# Substitutions in a minibinder for a bacterial SH3 domain-containing protein

The target is an SH3 domain-containing protein from Gammaproteobacteria.

Target sequence: MKVIVNQAHVSNYPNPIRFNKGDPLMLGALDTEYPGWIRTRTEDGNEGWAPVQYIDRDELNQSQGTANTDYSAFELNTRQGDTLTVLSELNDWYRACNEDGTEGWVPVNTVVPFS

Starting binder sequence: RSESERLAAAAEEHLRRARERYGDPQGMSPEERAFNAFLASQLYYMLRFGKPISPQAREEIRERLQ

Folding the sequences together gives this model.
């Protein structure tokens, strides 16, 4: 699906958290304002926020989990009029790819269908 | 008042002071311009769509402004 940006999205995260399917994860608190996001730490010490849908949380020790998909928290910078290809949607965000081949997240409310 | 609302107020004050100090964005370093553009984007998104600032964005704002 193609969309066009009608509101610029700007991010400034130098080290977004990343993990691959099967990676062990240490888990902290759920965010209290933005439900469905959990504090996550990878084995290499990188730390950030990730969607709970991408993590299989250990039922007996909820401070541990396993990634069930590849994930990067990287957010795509956009300008009004940019064309993006939507790859997936989660929690009011699109995972999208711009014309340069850069992949990242944008809020669904910043784009409209291309037509 | 939520953390999103508190940090939005801090971001507004930061952007107001930057406008008073520089007048022209070319007087800022590229890093200051990028951060100010980030703040403006977060404020616009929250205000226009009524959504809280993401935990990742709140963390960045908190670390830089408080």
């Amino acid at each position: 699906m193609k969309v066009i940006v009608n509101q610029a999205h700007v991010s400034n995260y130098p080290n977004p958290i990343r993990f691959n399917k099967g990676d062990p994860l240490m888990l902290g608190a759920l965010d209290t304002e933005y439900p469905g996001w959990i504090r996550t730490r990878t084995e290499d010490g990188n730390e950030g926020w990730a969607p709970v849908q991408y993590i299989d949380r250990d039922e007996l020790n909820q401070s541990q989990g396993t990634a069930n998909t590849d994930y990067s928290a990287f957010e795509l910078n956009t300008r009004q009029g940019d064309t993006l290809t939507v790859l997936s949607e989660l929690n009011d965000w699109y995972r999208a790819c711009n014309e340069d081949g850069t992949e990242g997240w944008v809020p669904v409310n910043t784009v409209v269908p291309f037509s | 008042r939520s953390e999103s609302e508190r940090l939005a107020a801090a971001a507004e004050e930061h952007l107001r002071r930057a406008r008073e100090r520089y007048g022209d964005p070319q007087g800022m370093s590229p890093e200051e311009r990028a951060f100010n553009a980030f703040l403006a984007s977060q404020l616009y998104y929250m205000l226009r769509f009524g959504k809280p600032i993401s935990p990742q964005a709140r963390e960045e704002i908190r670390e830089r402004l408080q």

All structures and binding outcomes here are computed predictions, not measurements.

## The binder's second and third helices

Step 1 changes binder phenylalanine 38 to arginine, in helix 2, and the variant ranks worse than the starting design. A flexible, charged chain replaces an aromatic ring, but neither design docks reliably, so contacts cannot explain the result.

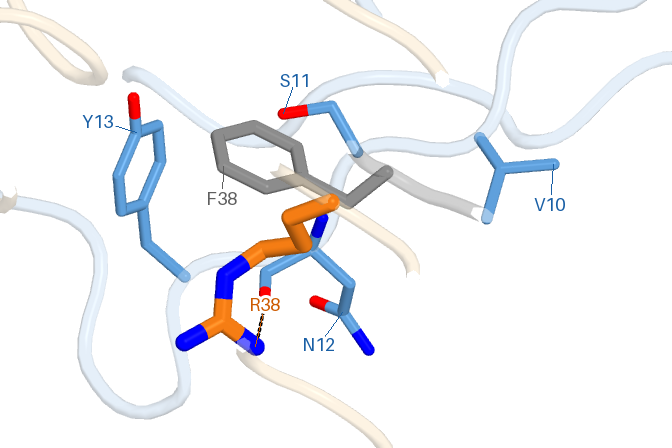
Phenylalanine 38 (gray, old) to arginine (orange, new), with target Val10, Ser11, Asn12 and Tyr13 (blue). Dashes in these pictures mark polar contacts in a single prediction; the text follows the consensus of the predictions, so the two can differ.

Step 2 combines serine 4 to alanine, in helix 1, with glutamine 56 to glutamate, in helix 3. The predicted effect is negative. The binder loses a hydroxyl and gains a negative charge, but its placement remains uncertain and neither substitution can be blamed alone.

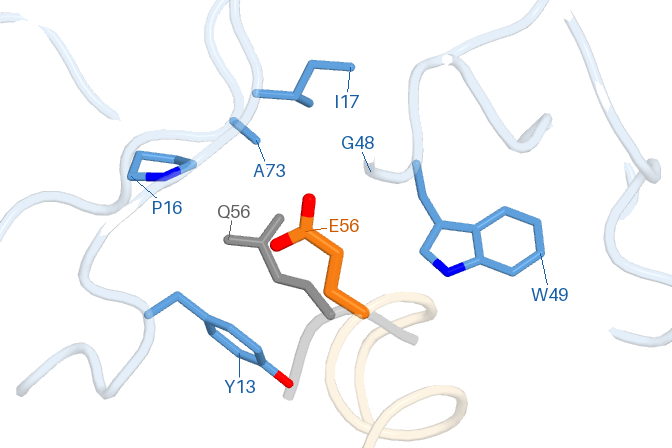
Glutamine 56 to glutamate, with target residues including Tyr13, Pro16 and Trp49.

Step 3, glutamine 56 to tryptophan, is expected to hurt. A bulky ring replaces a polar amide, with no dependable complex to show why that matters.

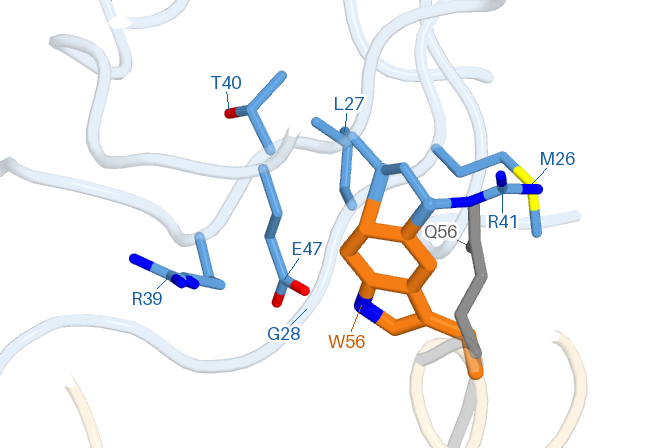
Glutamine 56 to tryptophan, with the old binder overlaid on the new pose and target residues including Arg39, Arg41 and Glu47.

In step 4, phenylalanine 38 to leucine ranks worse. Leucine keeps the hydrophobic character without the ring, but docking is again too uncertain to interpret. The starting design remains the current lead.

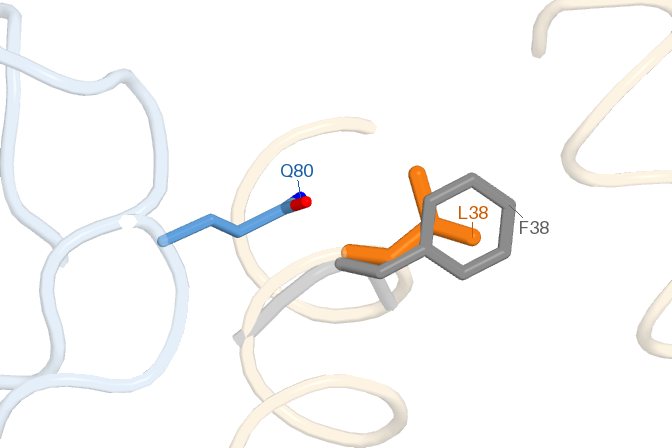
Phenylalanine 38 to leucine near target Gln80, with the old binder overlaid on the new pose.

Step 5 changes glutamate 60 to glutamine, in helix 3, and the modelled interaction gets stronger. The binder now takes a well-defined position, with Gln60 resting against target Asn12. A neutral amide probably suits this polar loop better than a carboxylate, which is costlier to withdraw from water. This variant becomes the current lead.

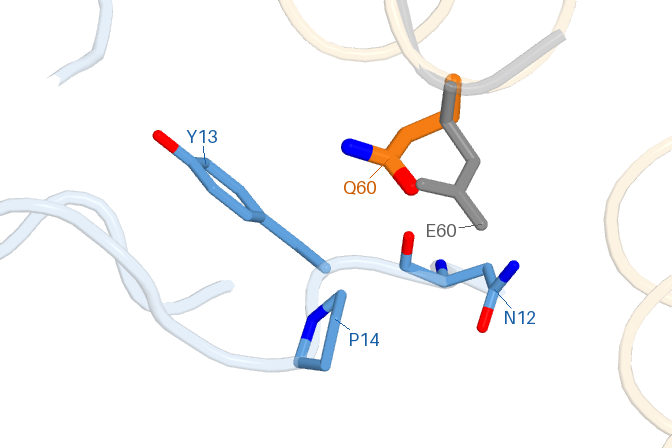
Glutamate 60 to glutamine, with target Asn12, Tyr13 and Pro14.

## The target loops around Val10 and Glu33

Step 6, glutamate 3 to aspartate in helix 1, leaves the ranking essentially unchanged and is not kept. Either residue hydrogen-bonds to target Glu33 through its own backbone and holds a negative charge near it. Shortening the side chain apparently alters neither the bond nor the likely repulsion.

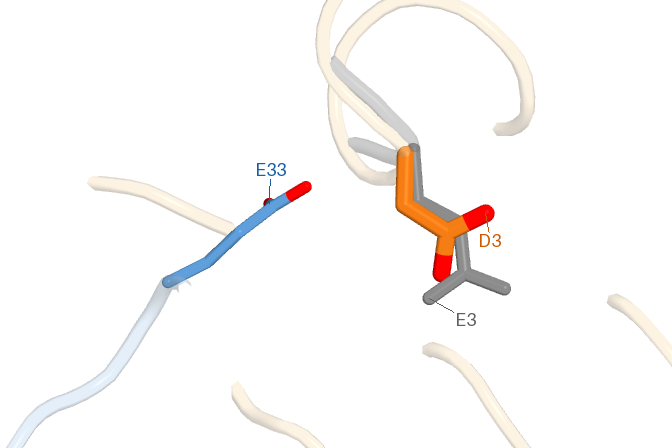
Glutamate 3 to aspartate, with target Glu33.

In step 7, phenylalanine 35 to histidine, in helix 2, makes the modelled interaction much weaker. Phe35 only grazes target Asn12, yet the variant no longer docks reliably. So light a contact does not explain the loss; the hydrophobic ring may instead support the binder's own fold.

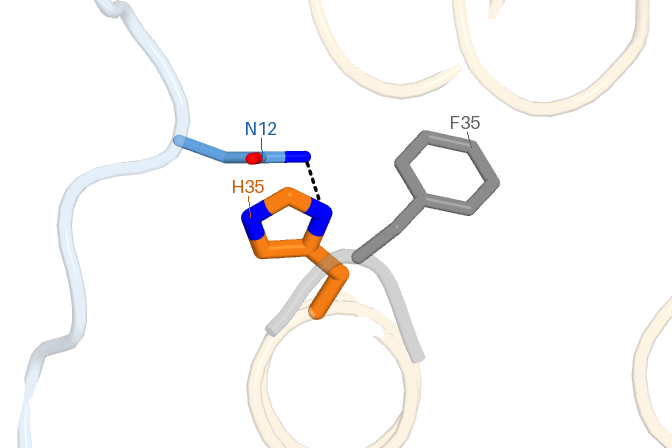
Phenylalanine 35 to histidine, with target Asn12.

Step 8 changes tyrosine 44 to arginine, in helix 2, and is expected to enhance affinity. Tyr44 lies against target Gln7, whereas Arg44 hardly reaches it. Meanwhile binder Arg48, a helical turn away, gains a hydrogen bond to Gln7, and binder Pro55 loses its packing against target Trp37. The benefit may therefore be indirect, arising from a shift in how the binder sits. Arg44 joins Gln60 in the current lead.

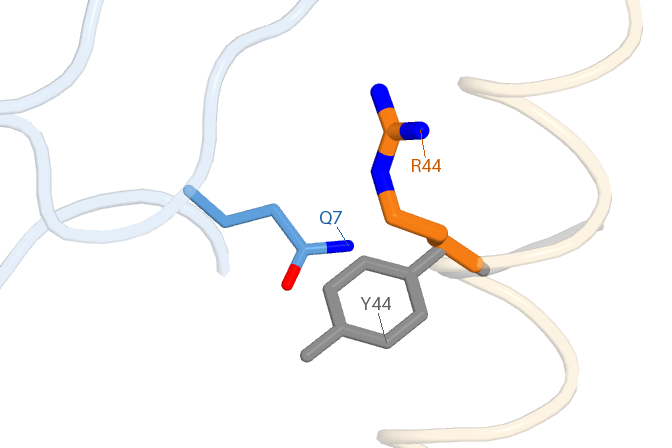
Tyrosine 44 to arginine, with target Gln7.

For step 9, alanine 37 to tryptophan in helix 2, the predicted effect is neutral. Despite its bulk, tryptophan only brushes target Val10, as alanine does. Binder Gln42 gains a hydrogen bond to the Val10 backbone and binder Phe49 settles against target Gln7, while binder Ser54 leaves target Tyr34. These shifts may offset each other, and Ala37 stays.

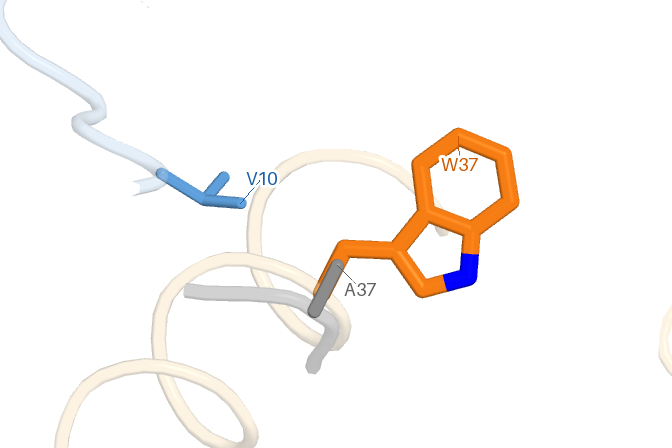
Alanine 37 to tryptophan, with target Val10.

Step 10, arginine 58 to phenylalanine in helix 3, is expected to reduce affinity sharply. Arg58 forms salt bridges with target Asp31 and Glu33 and lies against the latter. An uncharged ring cannot pair with this acidic loop, which plausibly explains why the variant finds no convincing binding position.

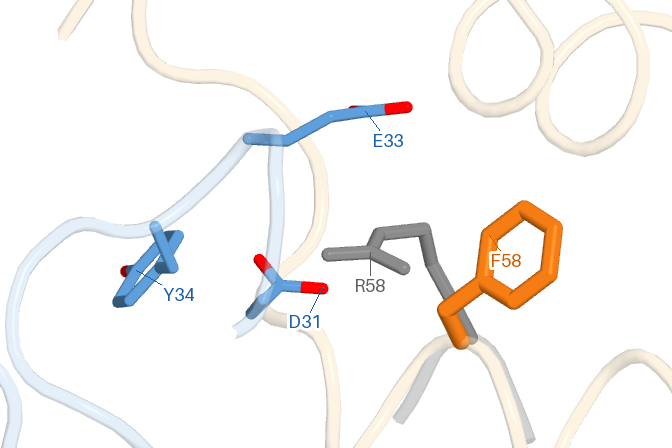
Arginine 58 to phenylalanine, overlaid on the earlier pose, with target Asp31, Glu33 and Tyr34.

Step 11 changes phenylalanine 38 to tyrosine and ranks far worse. In the current lead, Phe38 nestles against target Val10, Ser11 and Asn12; with tyrosine, the docking becomes uncertain. The added hydroxyl may lack either room or a hydrogen-bonding partner.

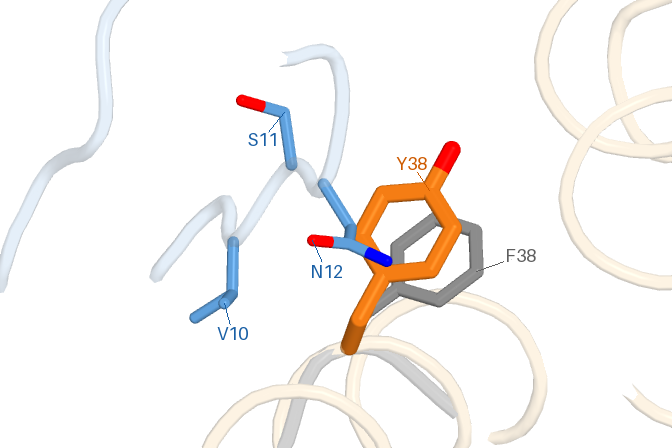
Phenylalanine 38 to tyrosine, overlaid on the earlier pose, with target Val10, Ser11 and Asn12.

With step 12, phenylalanine 38 to tryptophan, the modelled interaction gets far weaker. The packing along the target loop gives way to a poorly defined complex. Since arginine, leucine and tyrosine also lose to phenylalanine, the site seems to select for the size and shape of a plain phenyl ring.

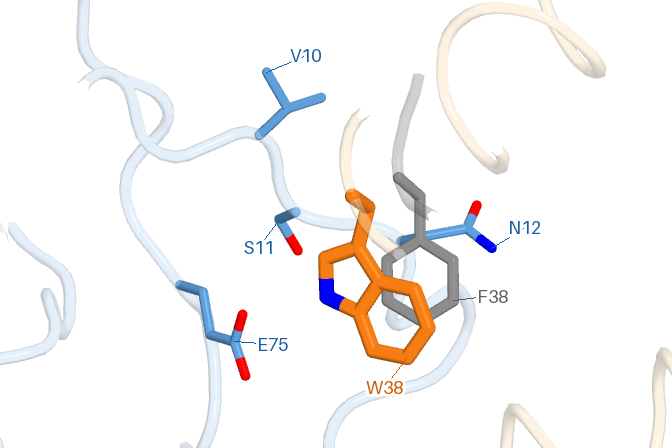
Phenylalanine 38 to tryptophan, with target Val10, Ser11, Asn12 and Glu75.

## The binder's loop and its flanking helices

Step 13 pairs isoleucine 53 to threonine, in the loop between helices 2 and 3, with arginine 58 to lysine. The predicted effect is strongly positive. Where Ile53 merely skims target Tyr34, Thr53 fits against target His9, Trp93 and Pro107, and its backbone hydrogen-bonds to Trp93. Lys58 keeps the salt bridge to target Glu33 but not to Asp31.

Elsewhere, binder Tyr45 gains a hydrogen bond to target Asn109. Binder Lys51 now lies against target Glu33 and bonds to its backbone. Binder Glu3 and Ser4 lose their backbone bonds to Glu33, and the charge of Glu3 no longer sits close to it. The smaller, more polar threonine may let the loop seat more closely, but neither substitution is tested alone, so the credit belongs to the pair. Both pass into the current lead.

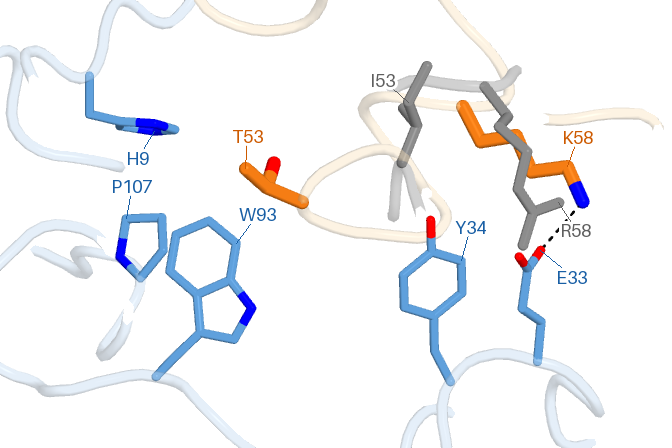
Isoleucine 53 to threonine and arginine 58 to lysine, with the old binder overlaid on the new pose and target His9, Glu33, Tyr34, Trp93 and Pro107.

Step 14 returns arginine 44 to tyrosine and ranks about the same. Tyrosine restores fuller contact with target Gln7 to no evident benefit. The earlier advantage of arginine thus seems to depend on the rest of the design, though the current lead retains it.

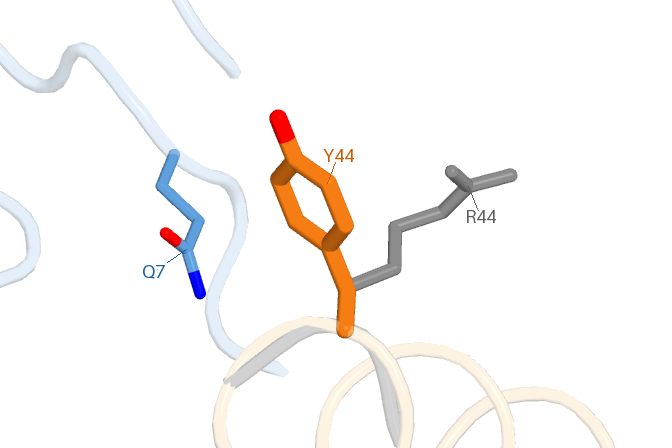
Arginine 44 to tyrosine, with target Gln7.

Step 15 changes arginine 44 to glutamine and arginine 48 to asparagine, with little predicted effect. Gln44 leans on target Gln7, and Asn48 preserves the hydrogen bond to it. Neutral amides appear to serve this uncharged partner as well as arginines do. The current lead is unchanged.

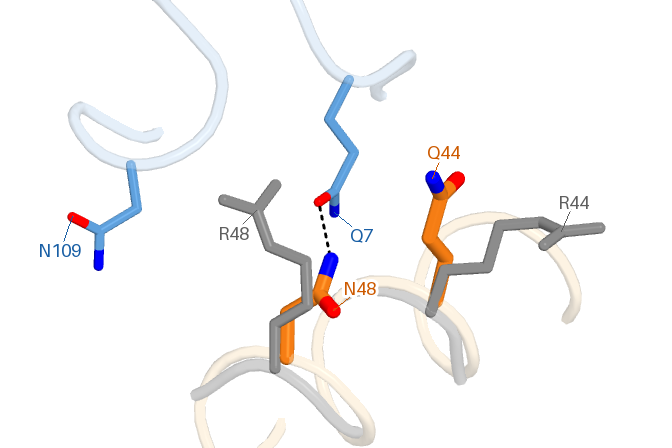
Arginine 44 to glutamine and arginine 48 to asparagine, with target Gln7 and Asn109.

In step 16, glutamine 42 to arginine, in helix 2, and arginine 64 to aspartate, in helix 3, are together expected to hurt greatly. Gln42 has only glancing contact with target His9, and Arg64 has no consistent target partner, yet the variant cannot be placed reliably. Crowding near His9 or a destabilizing charge reversal is possible, but the contacts do not settle the cause.

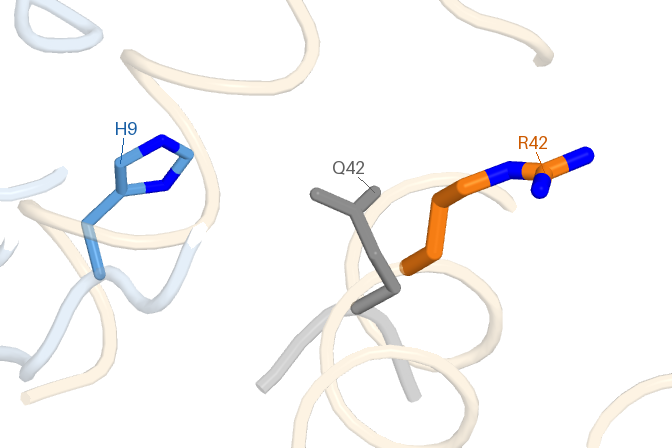
Glutamine 42 to arginine, overlaid on the earlier pose, with target His9.

Step 17 changes lysine 51 to glycine and serine 54 to proline, both in the loop, and ranks much worse. Lys51 bonds to the backbone of target Glu33 and lies along Glu33 and Tyr34, while binder Ser54 rests on target Trp93. The variant has no dependable fit. Glycine removes a side chain and proline restricts the backbone, so either could disturb the loop's shape.

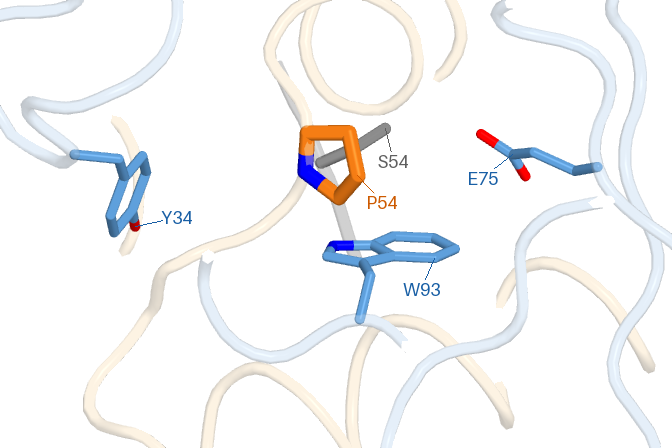
Serine 54 to proline, with target Tyr34, Glu75 and Trp93.

Step 18, glutamate 59 to aspartate in helix 3, leaves the modelled interaction about as strong as before and is not kept. The shorter acid retains the salt bridge to target Arg39 and the hydrogen bond to target Trp49, but no longer packs against that ring. The polar contacts probably matter more here.

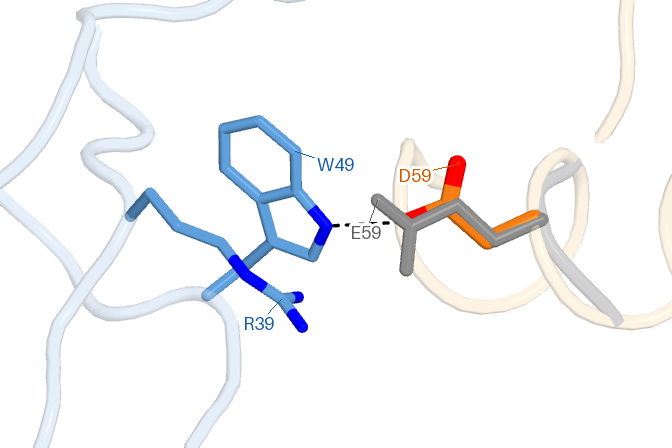
Glutamate 59 to aspartate, with target Arg39 and Trp49.

## The whole interface

The best design comes from step 13 and ranks far better than the start, with a confidently predicted interface. It carries tyrosine 44 to arginine, isoleucine 53 to threonine, arginine 58 to lysine and glutamate 60 to glutamine.

Final binder sequence: RSESERLAAAAEEHLRRARERYGDPQGMSPEERAFNAFLASQLRYMLRFGKPTSPQAKEQIRERLQ

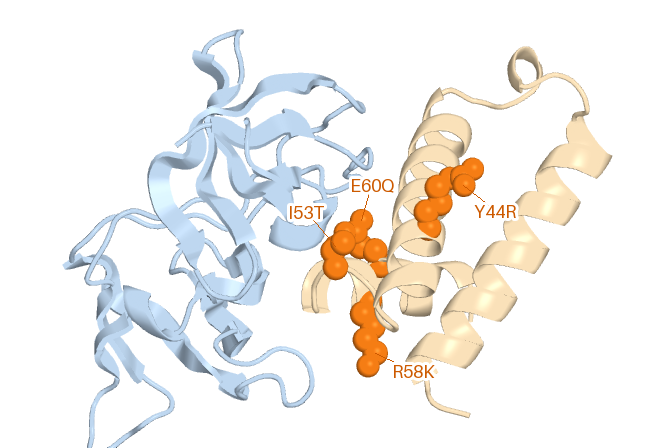
The final complex, with the target pale blue, the binder pale orange and side chains that differ from the start as orange spheres.

On binder helix 2, the predictions favor phenylalanine at 35 and at 38, where the ring covers target Ser11 and Asn12. In the loop, they favor Lys51, Thr53 and Ser54, spanning target Glu33, Tyr34 and Trp93. On helix 3, they favor a positive charge at 58 for target Glu33, an acid of either length at 59 for target Arg39 and Trp49, and a neutral amide at 60 to bond with the backbone of target Asn12. Binder Ser41 and Tyr45 add hydrogen bonds and Pro55 sits among target aromatic rings, though no alternatives are tested there.

Binder positions 3, 37, 44 and 48 appear more tolerant. The predictions argue against replacing Phe35 or Phe38, removing the charge at 58, or placing tryptophan at 56 or glutamate at 60. They also disfavor pairing Gly51 with Pro54, or Arg42 with Asp64.